Editing a minibinder against a bacterial DUF6933 domain-containing protein

The starting design is a 72-residue minibinder that rests its first two helices on the target, a bacterial DUF6933 domain-containing protein. No binding data were gathered, and every structure and outcome here is a computed prediction.

Target sequence: MIIRLSKKMAVKIKENSLSQMEPASDPILDWHAHLFTHNRVQYVMVSHSTTLFSIFFHGQGVTDFNAFFKRMTSMLSQVCTDLGIGDFYEKAVAPNTGSVQLAKAQDKKIIGSMNDNINQAKWLLEDGDLSPYDLNFKVNKNLLSMLKYDSPEERFLALAGKPVLRLWVNKEKV

Starting design: QKPKISEEKFEKMMRFLRFIMRFAEKGDEKAIEIAKNAMKALLEFGISAEFLKEELEKRMPEALKLLEEVLQ

The predicted pose of the binder on its target:
Amino acid sequence: MIIRLSKKMAVKIKENSLSQMEPASDPILDWHAHLFTHNRVQYVMVSHSTTLFSIFFHGQGVTDFNAFFKRMTSMLSQVCTDLGIGDFYEKAVAPNTGSVQLAKAQDKKIIGSMNDNINQAKWLLEDGDLSPYDLNFKVNKNLLSMLKYDSPEERFLALAGKPVLRLWVNKEKV
Amino acid sequence: QKPKISEEKFEKMMRFLRFIMRFAEKGDEKAIEIAKNAMKALLEFGISAEFLKEELEKRMPEALKLLEEVLQ
């Protein structure tokens, strides 16, 4: 599993001297992590590198890799369970949590889309009293230009083998 | 209706645009940029400017000024 840290995220968990790494051979094992602050509360956002599917948790107490990774894996497991893909997490993600490489975040398109996710998270937080848990189910339903205006949730479910049901008005033969 | 975008996706983009417009109409520059880019994408997906104008007028008339800027 590769987790690519923004500069701010790397400083927060005291991980420095990070280098670039090639994409993971299994795209489900390639993730980015970044920080943001809203109304003096710090948040960690962890985003899947190719789908931008994101999880959120408070940044308080997340000051080393072990604290970060425990919060990340706990939240991701819970969110996958709530989305009906808990079996996918246990088969494709959980076996790889014992072998983690940290890398530098440098893909400008992915970073830009993560910033869009952060802006949407901030707007949702301004709009109501949402927990980081609540953000996991709202931000991922919003649309991103990098995904050609698909949602991160639908792209991530597609990787998990969850069918995306579409209603077709089949007019090709007619 | 073009094969580029389904009716379901069009409705998702309208809901997304309505959410963004709540912040764009307050003058949030990033929200304005996102709203304009979504309008440009709808046009690139094959939605006619006339149809989009009619739909925005019914759903979110506050977005019409931004659509006019996109169409310039």

The binder's Phe19, Ile20, Phe23, Ala31 and Ile34 gather around the target's Trp123. Binder Phe16 lies against target Gln120, Asn142 and Leu143, while binder Met13, Ala41 and Phe45 meet Tyr149 in a target loop. Throughout, residues numbered above 100 are the target's and the rest are the binder's. Each design is compared with the parent sequence, the best design so far.

1. Phe23 to Tyr in helix 1 and Ile34 to Met in helix 2 replace two residues that lean on Trp123. Predicted affinity increases relative to the parent sequence, and both edits are kept. Tyr23 retains the ring contact and adds hydrogen bonds to Asp127 and the Trp123 backbone, while Met34 also reaches Asp116 and Gln120. Either the added hydroxyl or the longer side chain could be responsible.

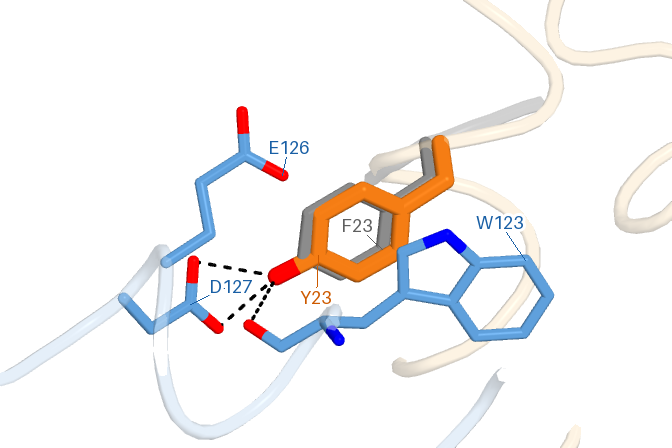
Phe23 to Tyr beside Trp123, Glu126 and Asp127, with the old side chain gray, the new one orange and target residues blue. Throughout, dashed lines are the polar contacts of just the one model drawn; the text follows the consensus of the predictions, so the two can differ.

2. Arg18 to Lys, Arg22 to Lys and Lys40 to Arg exchange one positive side chain for another. Only Arg22, in helix 1, has a steady partner, Asp127. The predicted consequence is preserved binding, and the parent sequence stands. Lys22 keeps the salt bridge, suggesting that either residue serves.

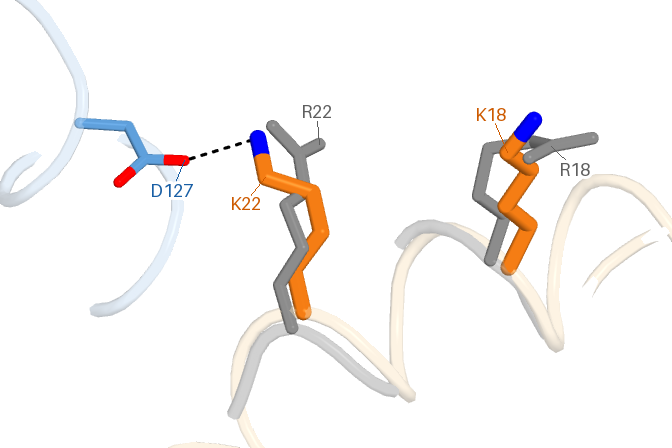
Arg22 to Lys and Arg18 to Lys, with target Asp127.

3. Phe16 to Ile and Phe19 to Met alter helix 1, where Phe16 touches Gln120, Asn142, Leu143 and Tyr149, and Phe19 touches Trp123 and Leu124. If you make these edits, predicted binding goes down sharply, so they are dropped. The binder can no longer be placed reliably. Broad aromatic faces probably cover this surface better, though the two edits cannot be judged separately.

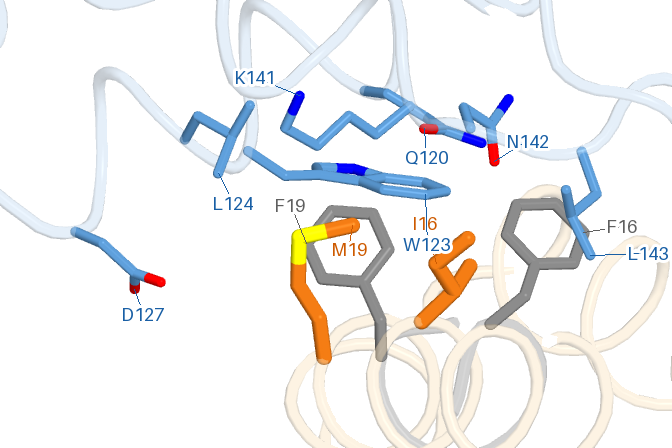
Phe16 to Ile and Phe19 to Met, with target Gln120, Trp123, Leu124, Asn142 and Leu143.

4. Phe16 to Val replaces the same ring, and Asn37 to Glu changes a helix 2 residue whose backbone hydrogen-bonds to Tyr149. According to the structural model, the pair greatly decreases binding, and it is discarded. No dependable binding position emerges. Valine may be too short to fill the ring's place, but the new charge could also contribute.

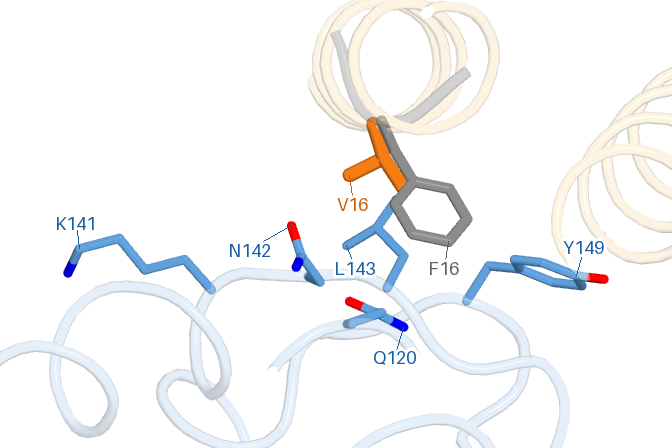
Phe16 to Val, with target Gln120, Asn142, Leu143 and Tyr149.

5. Arg22 to Gln changes the partner of Asp127, and Met34 to Gln changes a residue lying against Asp116, Gln120 and Trp123. Once these edits are in, affinity is expected to be about unchanged, and the parent sequence stays. Gln22 only grazes Asp127, but Gln34 hydrogen-bonds to Gln120. The new bond may offset the lost salt bridge, or neither may matter much.

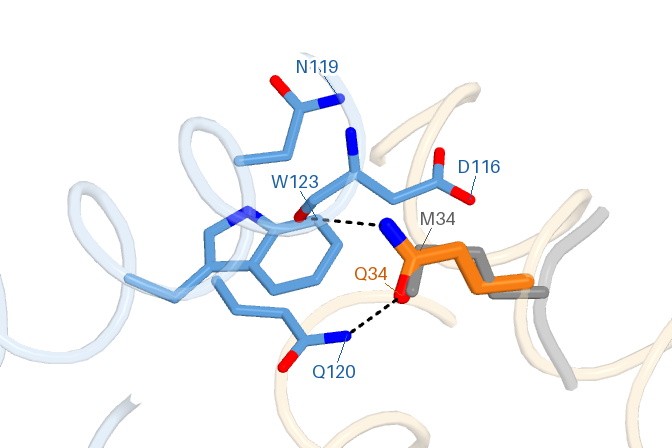
Met34 to Gln, with target Asp116, Asn119, Gln120 and Trp123.

6. Lys12 to Arg, Tyr23 to Pro and Ala38 to Val come together. Lys12 pairs with Glu154, Tyr23 bonds to Trp123 and Asp127, and Ala38 meets Tyr149. As a result of the edits, predicted affinity is gained, and all are carried forward. Arg12 keeps the salt bridge and reaches Leu143, although it nears the positive Arg166. Pro23 and Val38 still touch Trp123 and Tyr149 respectively, but lose their predecessors' hydrogen bonds. Better nonpolar packing may outweigh those losses.

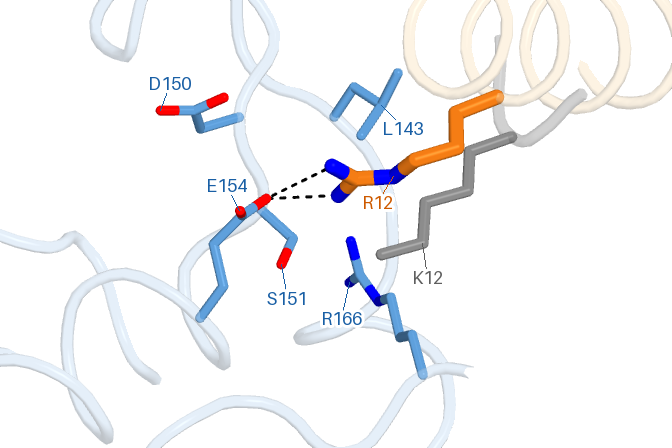
Lys12 to Arg, with target Leu143, Glu154 and Arg166.

7. Lys9 to Asn, Phe16 to Val and Arg18 to Ser all fall in helix 1. Lys9 pairs with Asp150 and bonds to the backbone of Lys148 and Tyr149, Phe16 covers Gln120, Asn142 and Leu143, and Arg18 has no lasting contact. This variant's predicted affinity is far below that of the parent sequence, which is retained. Its placement is uncertain, as in the earlier designs lacking Phe16, although losing Lys9 may add to the cost.

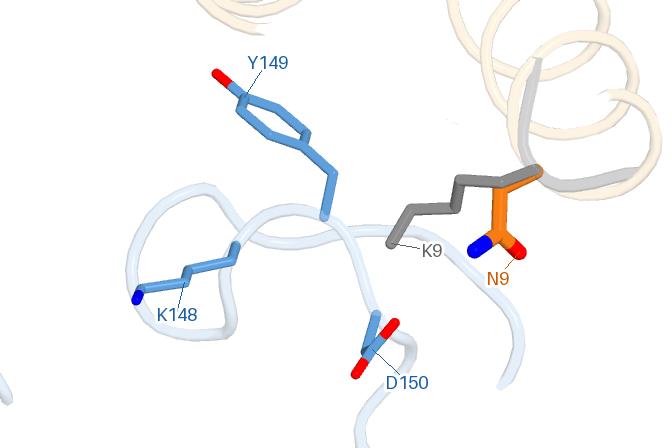
Lys9 to Asn, laid onto the parent's pose, with target Lys148, Tyr149 and Asp150.

8. Glu25 to Ala, Val38 to Glu and Phe51 to Ala span all three helices, and only Val38 steadily touches the target, at Tyr149. The modelled consequence is much weaker binding, and the edits are dropped. Glu38 hardly meets Tyr149. A carboxylate probably suits that ring poorly, and removing Phe51 might also loosen the binder's own fold.

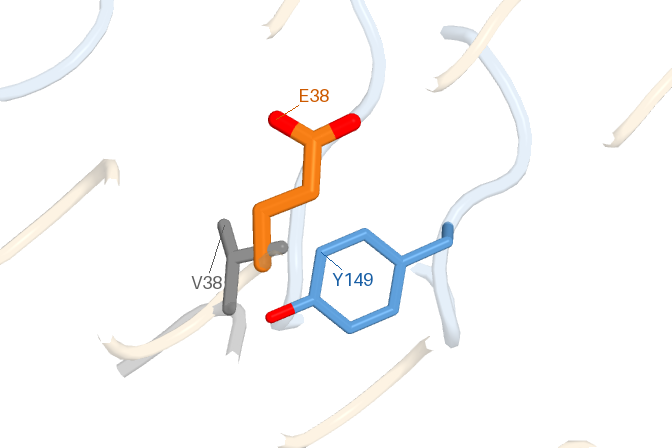
Val38 to Glu, with target Tyr149.

9. Glu8 to Asp shortens the helix 1 partner of Arg166, Lys30 to Leu changes a residue brushing Asn119 and Trp123, and Ala41 to Ile enlarges one against Tyr149. If you make these edits, predicted binding falls steeply, so none is kept. Asp8 loses the salt bridge, Leu30 remains peripheral, and Ile41 still meets Tyr149, which loses its bond to the Asn37 backbone. The bulkier isoleucine may displace the tyrosine.

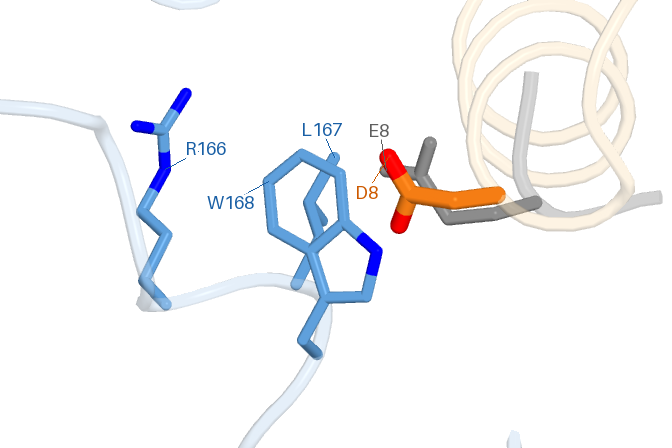
Glu8 to Asp, with target Arg166, Leu167 and Trp168.

10. Met13 to Phe alters a helix 1 contact with Leu143 and Tyr149, and Arg22 to Met replaces the partner of Asp127. According to the model, binding decreases, and the parent sequence stands. Met22 scarcely reaches Asp127. Phe13 keeps both neighbours, but Lys9 and Val38 no longer rest on Tyr149, and Lys9 loses its bond to Lys148. Since design 5 tolerates losing the salt bridge, crowding by Phe13 seems the likelier cause.

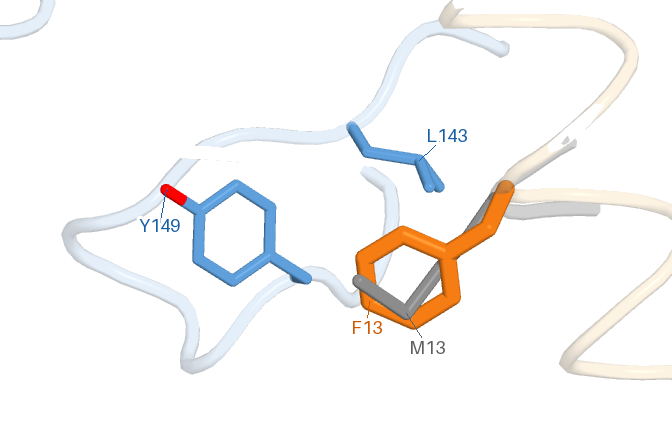
Met13 to Phe, with target Leu143 and Tyr149.

11. Glu8 to Asp, Arg12 to Leu and Asn37 to Ala change the partners of Arg166, Glu154 and Tyr149 respectively. With these in the sequence, expected affinity is about unchanged, and they are not adopted. Leu12 loses its salt bridge and Ala37 its backbone bond, so both interactions appear dispensable. Asp8 pairs with Arg166 here, suggesting that this edit alone does not explain design 9.

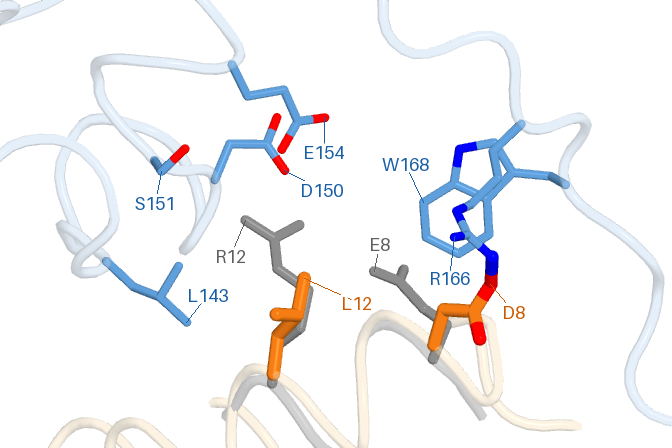
Arg12 to Leu and Glu8 to Asp, with target Leu143, Glu154 and Arg166.

12. Arg12 to Tyr, Pro23 to His and Met34 to Lys are combined. Arg12 touches Leu143 and Glu154, Pro23 touches Trp123, and Met34 touches Asp116 and Trp123. As a result, computed affinity is gained, and this design becomes the parent sequence. The binder shifts, and Lys9 and Met13 give up some contact with the Tyr149 loop. Tyr12 rests on Leu143 and hydrogen-bonds to the Lys141 backbone, while His23 bonds to Glu126, Asp127 and the Trp123 backbone. Lys34 forms a salt bridge with Asp116 and bonds to Asn142 and the Leu143 backbone. Each new residue both packs and donates hydrogen bonds, which plausibly suits this oxygen-rich surface.

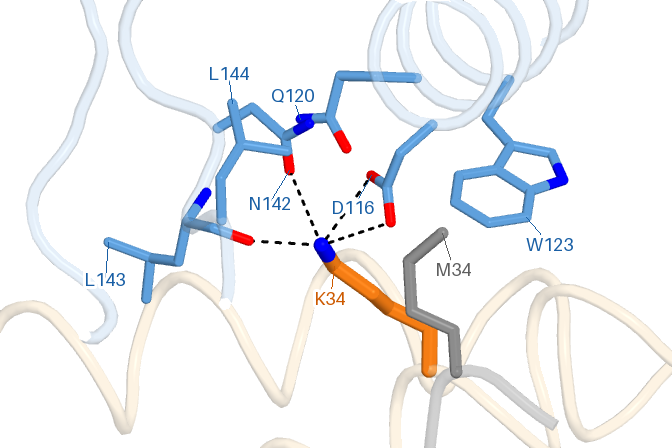
Met34 to Lys, with target Asp116, Trp123, Asn142 and Leu143.

13. Lys4 to Asp and Asn37 to Phe change residues that skim Trp168 and Tyr149 respectively, while Tyr12 to Glu replaces the ring on Leu143. Predicted affinity is greatly decreased, and the parent sequence is retained. Phe37 gains packing along the target loop, but Glu12 sits near Glu154, and Lys9 loses its bonds to Tyr149 and Asp150. Repulsion between the acids probably contributes.

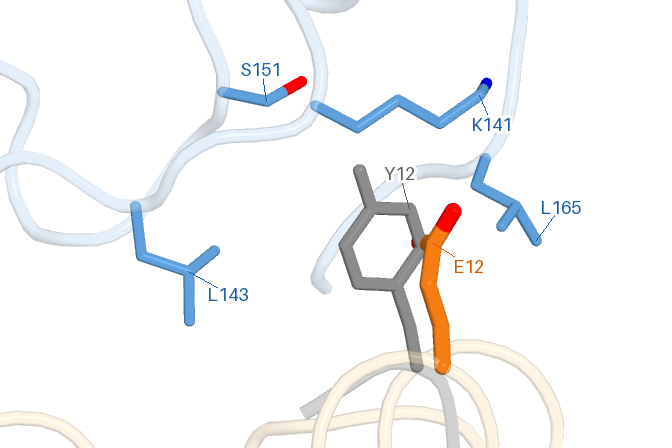
Tyr12 to Glu, with target Lys141, Leu143, Ser151 and Leu165.

14. Ile5 to Tyr, Phe16 to Thr and Asn37 to Leu are made together. Ile5, in a loop, brushes Leu167 and Trp168, Phe16 covers Gln120, Asn142 and Leu143, and Asn37 grazes Tyr149. The predicted consequence is much weaker binding, and the edits are discarded. Tyr5 and Leu37 make only glancing contact, Thr16 reaches just Leu143, and Ile20 leaves Trp123. This again points to a need for the ring at position 16.

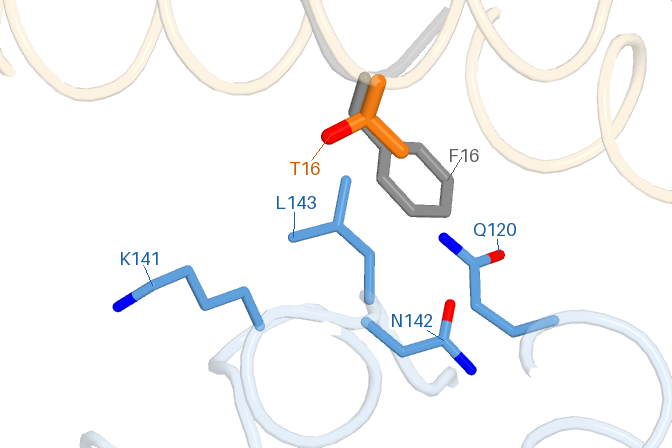
Phe16 to Thr, with target Gln120, Lys141, Asn142 and Leu143.

15. Lys9 to His and Lys34 to His replace the lysines paired with Asp150, Glu154 and Asp116, and Phe45 to Tyr alters a helix 2 ring against Tyr149. If you make these edits, predicted binding drops a long way, so the parent sequence stays. The model finds no reliable placement. Histidine, shorter and mostly neutral, probably cannot sustain the salt bridges, though Tyr45 may share the blame.

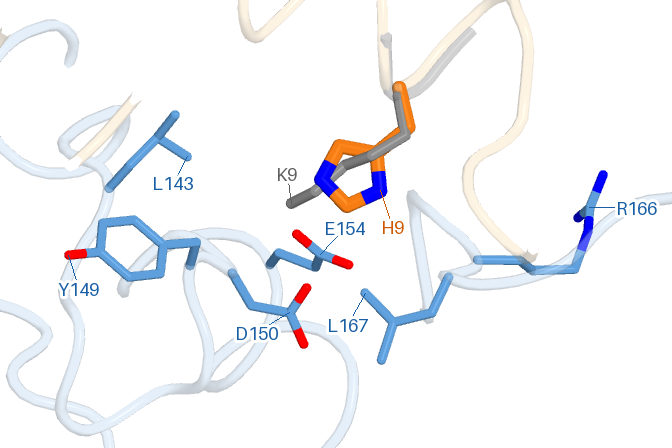
Lys9 to His, laid onto the parent's pose, with target Tyr149, Asp150 and Glu154.

The best overall is design 12, which is confidently placed and predicted to bind far better than the start. Its net edits are Lys12 to Tyr, Phe23 to His, Ile34 to Lys and Ala38 to Val.

Final design: QKPKISEEKFEYMMRFLRFIMRHAEKGDEKAIEKAKNVMKALLEFGISAEFLKEELEKRMPEALKLLEEVLQ

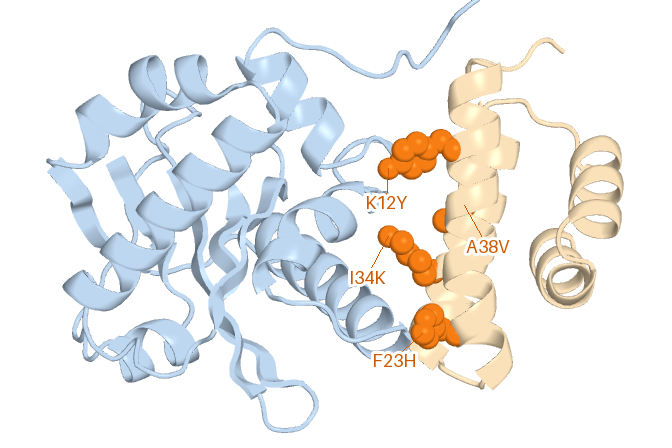
The final complex, with the target pale blue, the binder pale orange and side chains that differ from the start as orange spheres.

The predictions favor an aromatic centre, with Phe16 across Gln120, Asn142 and Leu143, and Phe19 joining Ile20 and Ala31 around Trp123. Around it they favor side chains that donate hydrogen bonds or meet the target's acids: Lys9 by Asp150 and Glu154, Tyr12 by Lys141, His23 by Glu126 and Asp127, and Lys34 by Asp116. Small Ala41 and aromatic Phe45 suit Tyr149, while position 22 accepts Arg, Lys or Gln. Because the edits come in groups, the cautions are inferences, but the predictions disfavor smaller branched residues at 16, acids at 12 or 38, extra bulk at 13 or 41, and histidine in place of the lysines at 9 and 34.